The binder covers a patch of the target, a pyridoxamine 5'-phosphate oxidase N-terminal domain-containing protein, where a helical stretch bearing proline, methionine and isoleucine lies beside strands and loops with polar and charged side chains. It meets this surface mainly through its third strand and second helix.

Target sequence: MIDFSKFLKENLNGIFTTVENGKPKSRAFQFLFSDGKKVYFCTENNKAVYKQIKENPNVSFCTHKTDFSYVLSISGKATFVNDINLKTRALNEYPMLKEIFKTSDNPVFELFYVDVEEVDTFDFVNGSKKEKI

Starting binder: MKDISFEEFVSRLKEFAAQNPDVKVREGKDKDGIPVVYIDLKNGTKLKFSKKFKNFARLLQAVKVYVAGLNL

Computed backbone of the complex, before any changes:
Amino acid sequence: MIDFSKFLKENLNGIFTTVENGKPKSRAFQFLFSDGKKVYFCTENNKAVYKQIKENPNVSFCTHKTDFSYVLSISGKATFVNDINLKTRALNEYPMLKEIFKTSDNPVFELFYVDVEEVDTFDFVNGSKKEKI
Amino acid sequence: MKDISFEEFVSRLKEFAAQNPDVKVREGKDKDGIPVVYIDLKNGTKLKFSKKFKNFARLLQAVKVYVAGLNL
Repeated sequence: MIDFSKFLKENLNGIFTTVENGKPKSRAFQFLFSDGKKVYFCTENNKAVYKQIKENPNVSFCTHKTDFSYVLSISGKATFVNDINLKTRALNEYPMLKEIFKTSDNPVFELFYVDVEEVDTFDFVNGSKKEKI
Repeated sequence: MKDISFEEFVSRLKEFAAQNPDVKVREGKDKDGIPVVYIDLKNGTKLKFSKKFKNFARLLQAVKVYVAGLNL
């Protein structure tokens, strides 16, 4: 089983892709944390990405080492959660989020996770690998 | 990831703001005289980070990612 949690923790920033009217939309996003099954992100409920996920939960996140020597993508379905403990964890671990949202109960603060269905990796030693979960 | 000083963080933020009209950066001090940087974004978000914070390299990346997504 590909250990995506360690790689995501070391390479936080990547490209998050959603679907809007059957077409892909992408933007820079930051990984928060994972329990090994669910991969957590956040957004604001006034963003296009929020509406896109609500209408179609199929998403992907791709990140890589700076020199592209290792590339990892996860894909699956996104689910928003109203879990104050996890939101508080996010603010404690990410000072940027603390400054944006101020408190974990800020009504624009939307935490979500991806139930990972597929992991794709590439590196120069092993080539491409795919794992369905 | 290699960390950077507060001074380097502020320098890189100003460089970033010079290329991004959505971002305004100014320096100041808090009530205790500790150096701070203020970042005002066009969506109304106001960020404040003091020299007392640690891990400015990661913070710089987070600011850039957030700004890249302001209208998305």

All structures here, and all verdicts on whether a mutation helps, hurts or leaves binding alone, are computed rather than measured. Each variant is made by mutating the reference, the best binder so far, and replaces it only if predicted to bind better.

Can the variant with F to E at position 49 out-bind the reference?

Prediction: No, it falls far short. F49, on the binder's third strand, rests against the target's M96 and E99, and with glutamate there, no reliable bound arrangement emerges. Replacing a nonpolar ring with a negative charge probably costs packing and repels the target's E99.

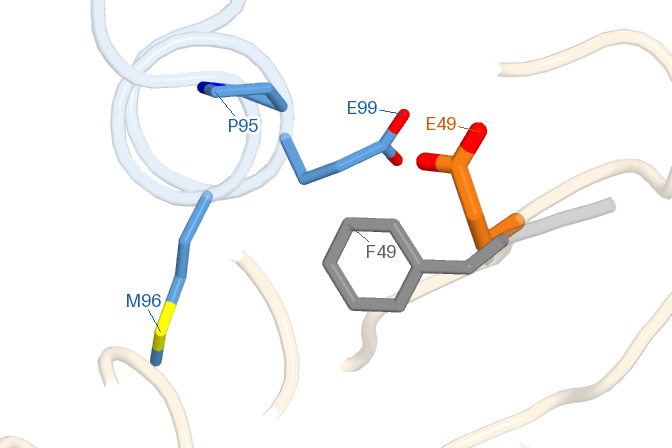
F to E at position 49, with the old side chain in gray, the new one in orange and target P95, M96 and E99 in blue. Here and below, any dashes link polar atoms that lie close in one sampled model; the text follows the consensus of the predictions, so the two can differ.

What is the expected effect of A to Y at position 62?

Prediction: Binding should diminish greatly. A62, in the binder's second helix, sits against target M96, whereas the variant cannot be placed on the target with confidence. A space suited to a methyl group is probably too tight for tyrosine.

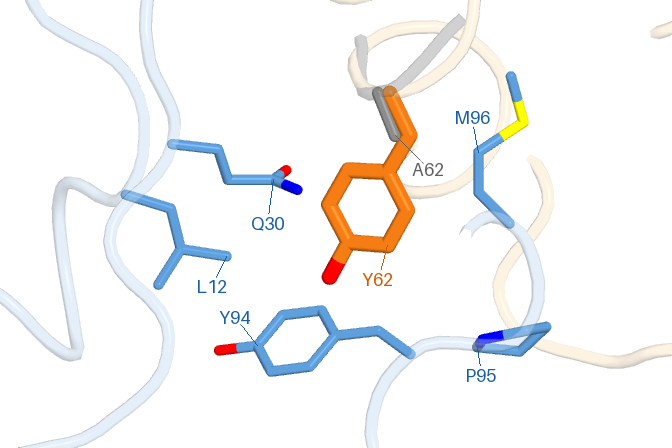
A to Y at position 62, with target L12, Q30, Y94, P95 and M96.

Would the variant with F to E at position 53 and Y to M at position 66 bind the target better or worse than the reference?

Prediction: Far worse than the reference. The binder's loop residue F53 touches target P95, while its helical Y66 hydrogen-bonds to target E44 and lies against E44, M96 and I100. The variant has no dependable modelled complex, and this pair alone cannot show which mutation is responsible.

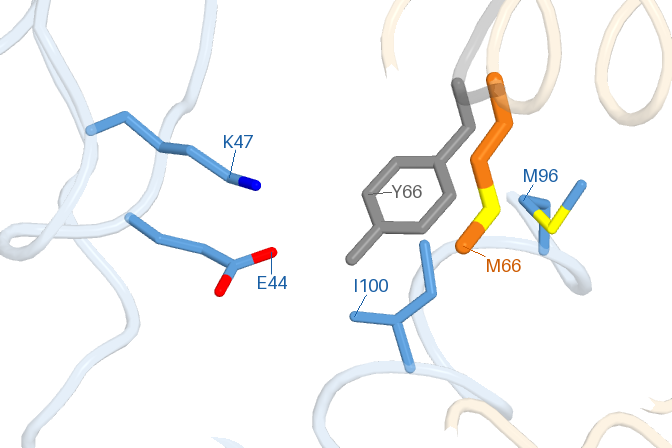
Y to M at position 66, with target E44, K47, M96 and I100.

Would R to K at position 58, with V to I at position 63, make a stronger or a weaker candidate?

Prediction: Neither; it seems equivalent. In the binder's second helix, position 58 still touches target L12 and position 63 still touches target M96. Both mutations conserve side-chain character, which may explain the tie. The starting design remains the reference.

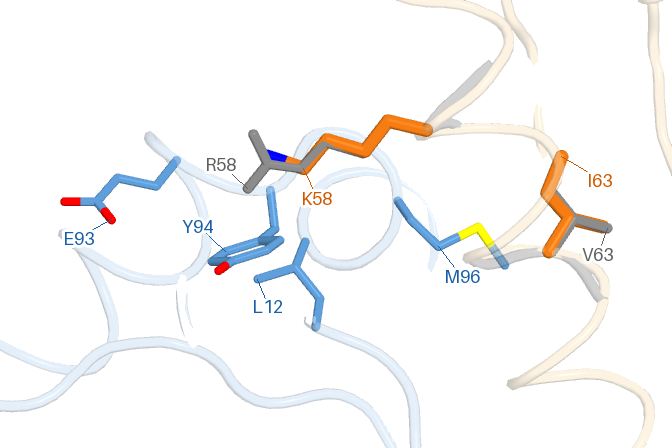
R to K at position 58 and V to I at position 63, with target L12, E93, Y94 and M96.

Is binding better after T to K at position 45, or not?

Prediction: Better, yes. On the binder's third strand, threonine only grazes target I100. Lysine packs against that residue and hydrogen-bonds to its backbone, so its longer reach and terminal amino group plausibly explain the gain. This variant becomes the reference.

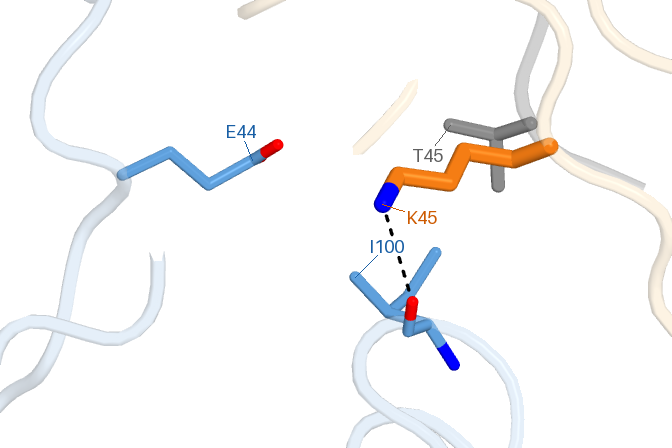
T to K at position 45, with target E44 and I100.

Can the variant with F to E at position 53 and G to D at position 69 out-bind the reference?

Prediction: Yes, it can. Binder position 53 keeps its contact with target P95. In the binder's second helix, G69 hardly reaches target K47, whereas D69 forms a salt bridge with it. A backbone hydrogen bond between binder L72 and target A48 is lost. The new charge pair is a plausible source of the gain, though neither mutation is tested alone. Both are carried forward.

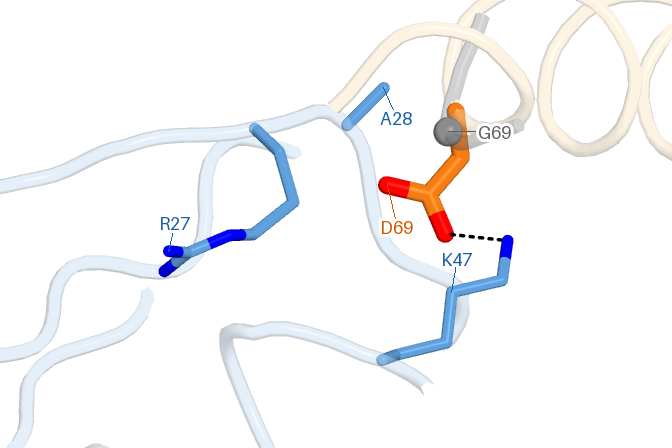
G to D at position 69, with target R27, A28 and K47.

What effect on binding should we expect from Y to F at position 66?

Prediction: A large loss. The ring still lies against target M96 and I100, but without the hydroxyl it cannot hydrogen-bond to target E44. Binder K45 also loses its bond to the target backbone. Nonpolar packing alone appears insufficient at position 66.

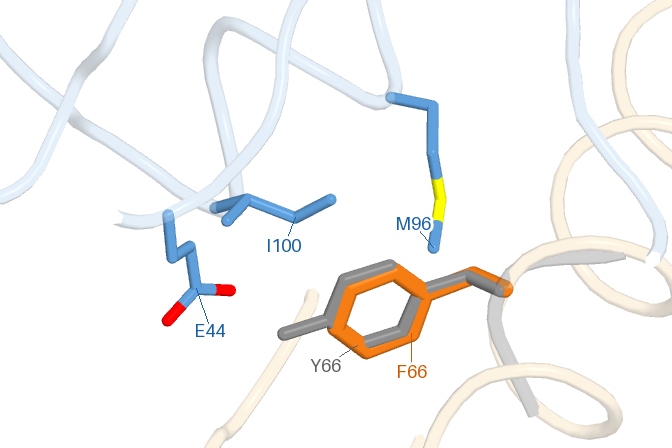
Y to F at position 66, with target E44, M96 and I100.

Would the variant with L to Q at position 72 bind better or worse?

Prediction: Better than the reference. Leucine, the binder's last residue, leans on target R27, while glutamine only brushes target R27 and A48. The contacts do not explain the gain, although a polar side chain may suit this chain end. Q72 joins the reference.

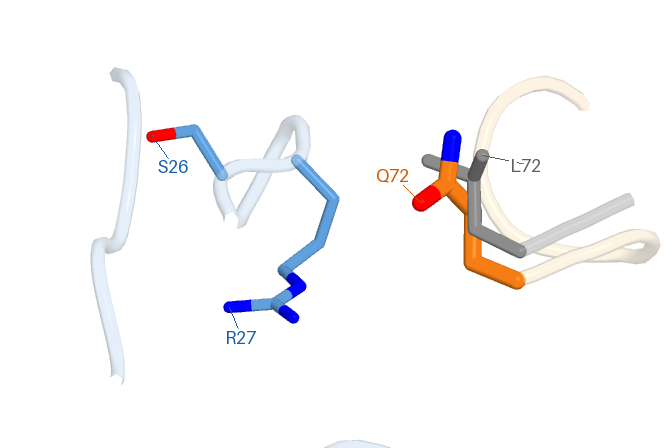
L to Q at position 72, with target S26 and R27.

Would L to R at position 47 make a stronger or a weaker candidate?

Prediction: Much weaker, it seems. L47, on the binder's third strand, nestles against target M96, E99 and I100. With arginine, no convincing complex is found. Its long, charged side chain probably fits this largely nonpolar spot poorly, despite the nearby glutamate.

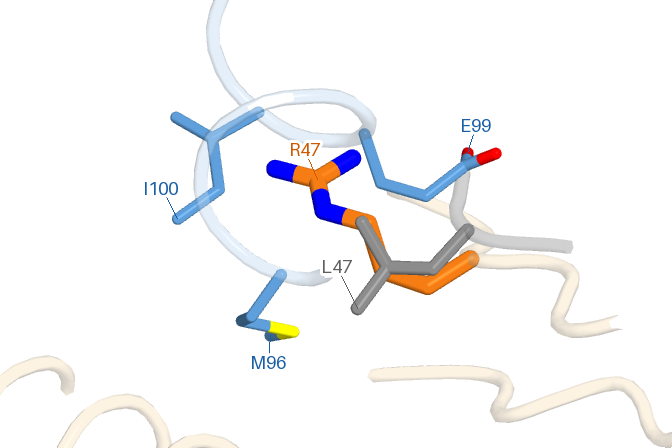
L to R at position 47, with target M96, E99 and I100.

Is binding better after L to F at position 47 and F to I at position 49, or not?

Prediction: No, it is far worse. Binder position 47 keeps target M96 and E99 but loses I100, and position 49 gives up steady contact with target P95, M96 and E99. Binder K45 and K46 lose their hydrogen bonds to the target, and binder L59 leaves target M96. Moving the ring along the strand seems to unsettle its fit, though the blame cannot be divided.

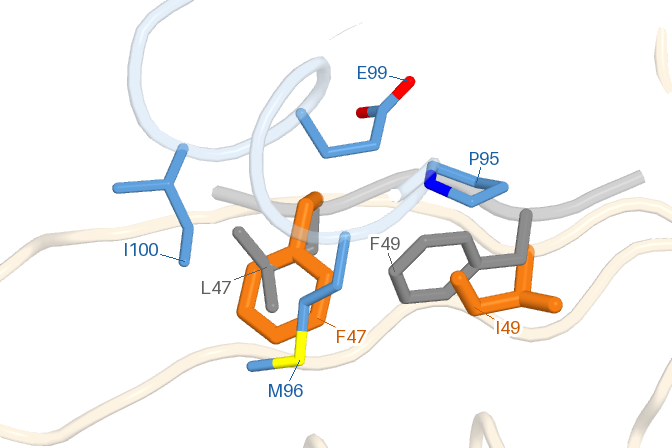
L to F at position 47 and F to I at position 49, with target P95, M96, E99 and I100.

Can the variant with L to Y at position 47 out-bind the reference?

Prediction: No, it falls far short. Tyrosine touches the same target residues as leucine, but neighbouring contacts change. Binder K45 leaves target I100 for a salt bridge with target E44, binder K46 loses its backbone hydrogen bond to target K102, and binder Y66 gains contact with target L97. The larger ring may displace the strand at a cost the new contacts cannot repay.

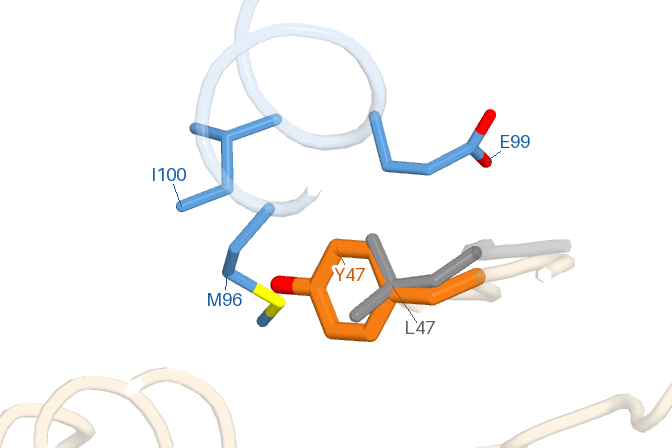
L to Y at position 47, with target M96, E99 and I100.

What is the expected effect of K to F at position 45?

Prediction: Binding should drop sharply. Phenylalanine still packs against target I100 but cannot make lysine's hydrogen bond to its backbone. This suggests that the site prefers a flexible side chain with a positive, polar tip.

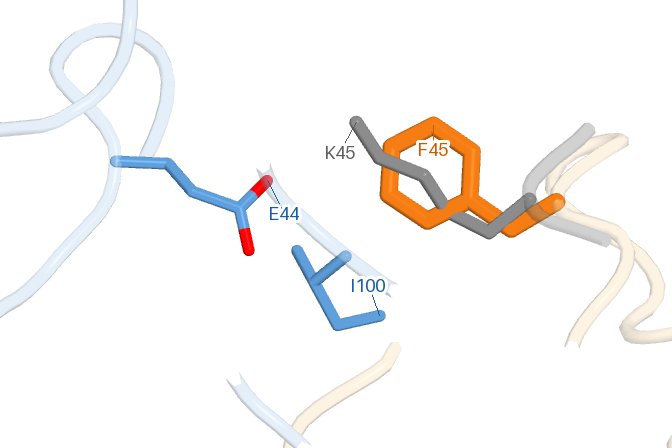
K to F at position 45, with target E44 and I100.

Would the variant with S to T at position 5 bind better or worse?

Prediction: Neither; about the same. This binder loop position makes no lasting contact with the target as either residue, so a tie is unsurprising. The reference keeps serine.

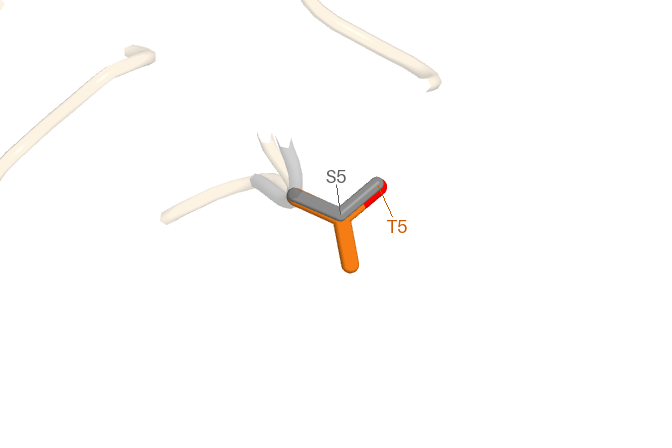
S to T at position 5, with no target residue near enough to be drawn.

Would L to A at position 47, with E to M at position 53, make a stronger or a weaker candidate?

Prediction: Neither; it seems equivalent. Alanine keeps contact with target E99 but loses M96 and I100, while methionine touches target P95 as glutamate does. Binder K45 loses its hydrogen bond to target I100, and binder Y66 its packing against target E44. Position 47 may tolerate shrinking better than growing, or methionine may offset a loss. Neither mutation is kept.

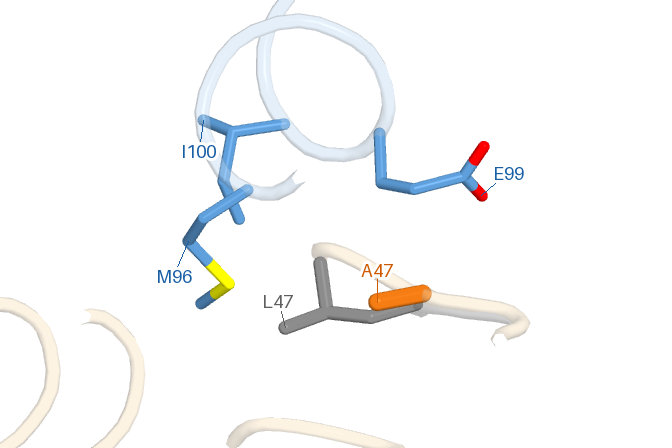
L to A at position 47, with target M96, E99 and I100.

Is binding better after L to A at position 59 and Q to R at position 72, or not?

Prediction: No, it is much worse. In the binder's second helix, position 59 trades target M96 for P95. Where glutamine makes only glancing contact, binder R72 hydrogen-bonds to the backbone of target S26 and lies against target R27, bringing positive charges together. Binder M1 gains contacts with target K9 and L12, and binder N55 with target E93, but binder K45 and K46 lose their hold on target I100 and K102. The binder appears to shift, and lost packing, repulsion or both could be responsible.

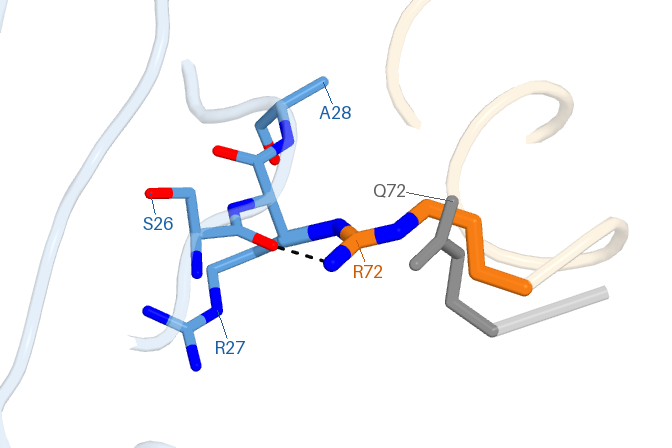
Q to R at position 72, with the old binder laid onto the new pose beside target S26, R27 and A28.

Can Y to F at position 66 improve on the reference now that it carries Q72?

Prediction: No, it falls far short. The ring retains target M96 and I100 but loses both its hydrogen bond and its packing with target E44. The bond from binder K46 to target K102 also disappears. The repeated result strengthens the case for the tyrosine hydroxyl.

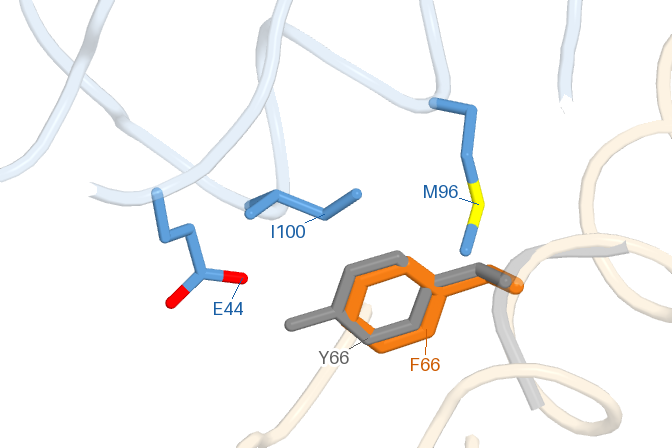
Y to F at position 66, with target E44, M96 and I100.

What effect on binding should we expect from F to L at position 49?

Prediction: Binding should diminish. Phenylalanine covers target P95, M96 and E99, whereas leucine only skims P95 and E99. Being nonpolar is apparently not enough without the reach and breadth of the ring.

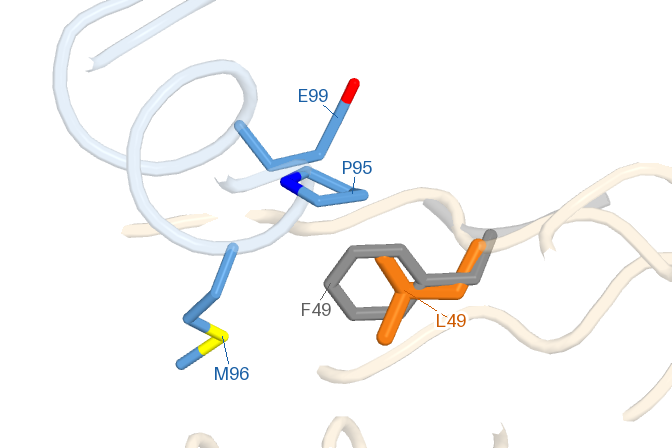
F to L at position 49, with target P95, M96 and E99.

Would the variant with D to F at position 69 bind better or worse?

Prediction: Worse than the reference. Aspartate's salt bridge and backbone hydrogen bond to target K47 give way to packing against target F29, T43, E44 and K47. Binder L70 gains a backbone hydrogen bond to target K47, while binder Y66 stops packing against target E44. The charge pair seems worth more here than broader contact.

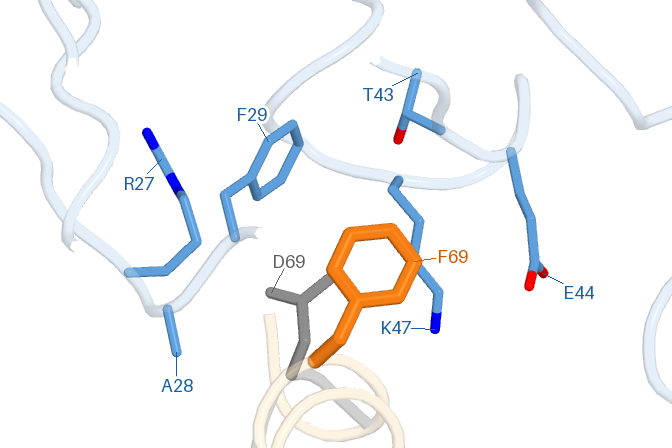
D to F at position 69, with target F29, T43, E44 and K47.

The best design overall carries T to K at position 45, F to E at position 53, G to D at position 69 and L to Q at position 72. It is predicted to bind far better than the starting design, and its interface is modelled with confidence.

Final binder: MKDISFEEFVSRLKEFAAQNPDVKVREGKDKDGIPVVYIDLKNGKKLKFSKKEKNFARLLQAVKVYVADLNQ

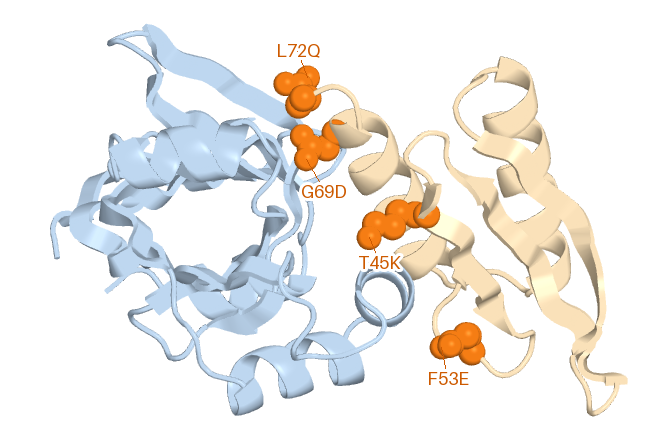
The whole final complex, with the target in pale blue, the binder in pale orange and side chains that differ from the start as orange spheres.

The predictions favor a binder that fits closely around target M96, using L47 and F49 from its strand and L59, A62, V63 and Y66 from its helix. Position 49 does best with phenylalanine, and position 62 appears to need a small side chain. Leucine suits position 47, where alanine is also tolerated, at least alongside binder M53.

Around that core, they favor well-matched polar groups: binder Y66 offering its hydroxyl to target E44, binder K45 reaching the backbone of target I100, and binder D69 pairing with target K47. Backbone hydrogen bonds from binder K46 and K48 hold the strand in the model, while binder R58, Q61 and V65 extend the helix's contact. Position 53 appears permissive, and glutamine is preferred to leucine at position 72.

The changes to avoid, by these predictions, are arginine or an aromatic ring at position 47, an acidic or smaller side chain at 49, a bulky ring at 62, loss of the hydroxyl at 66, and phenylalanine in place of the charged residues at 45 and 69.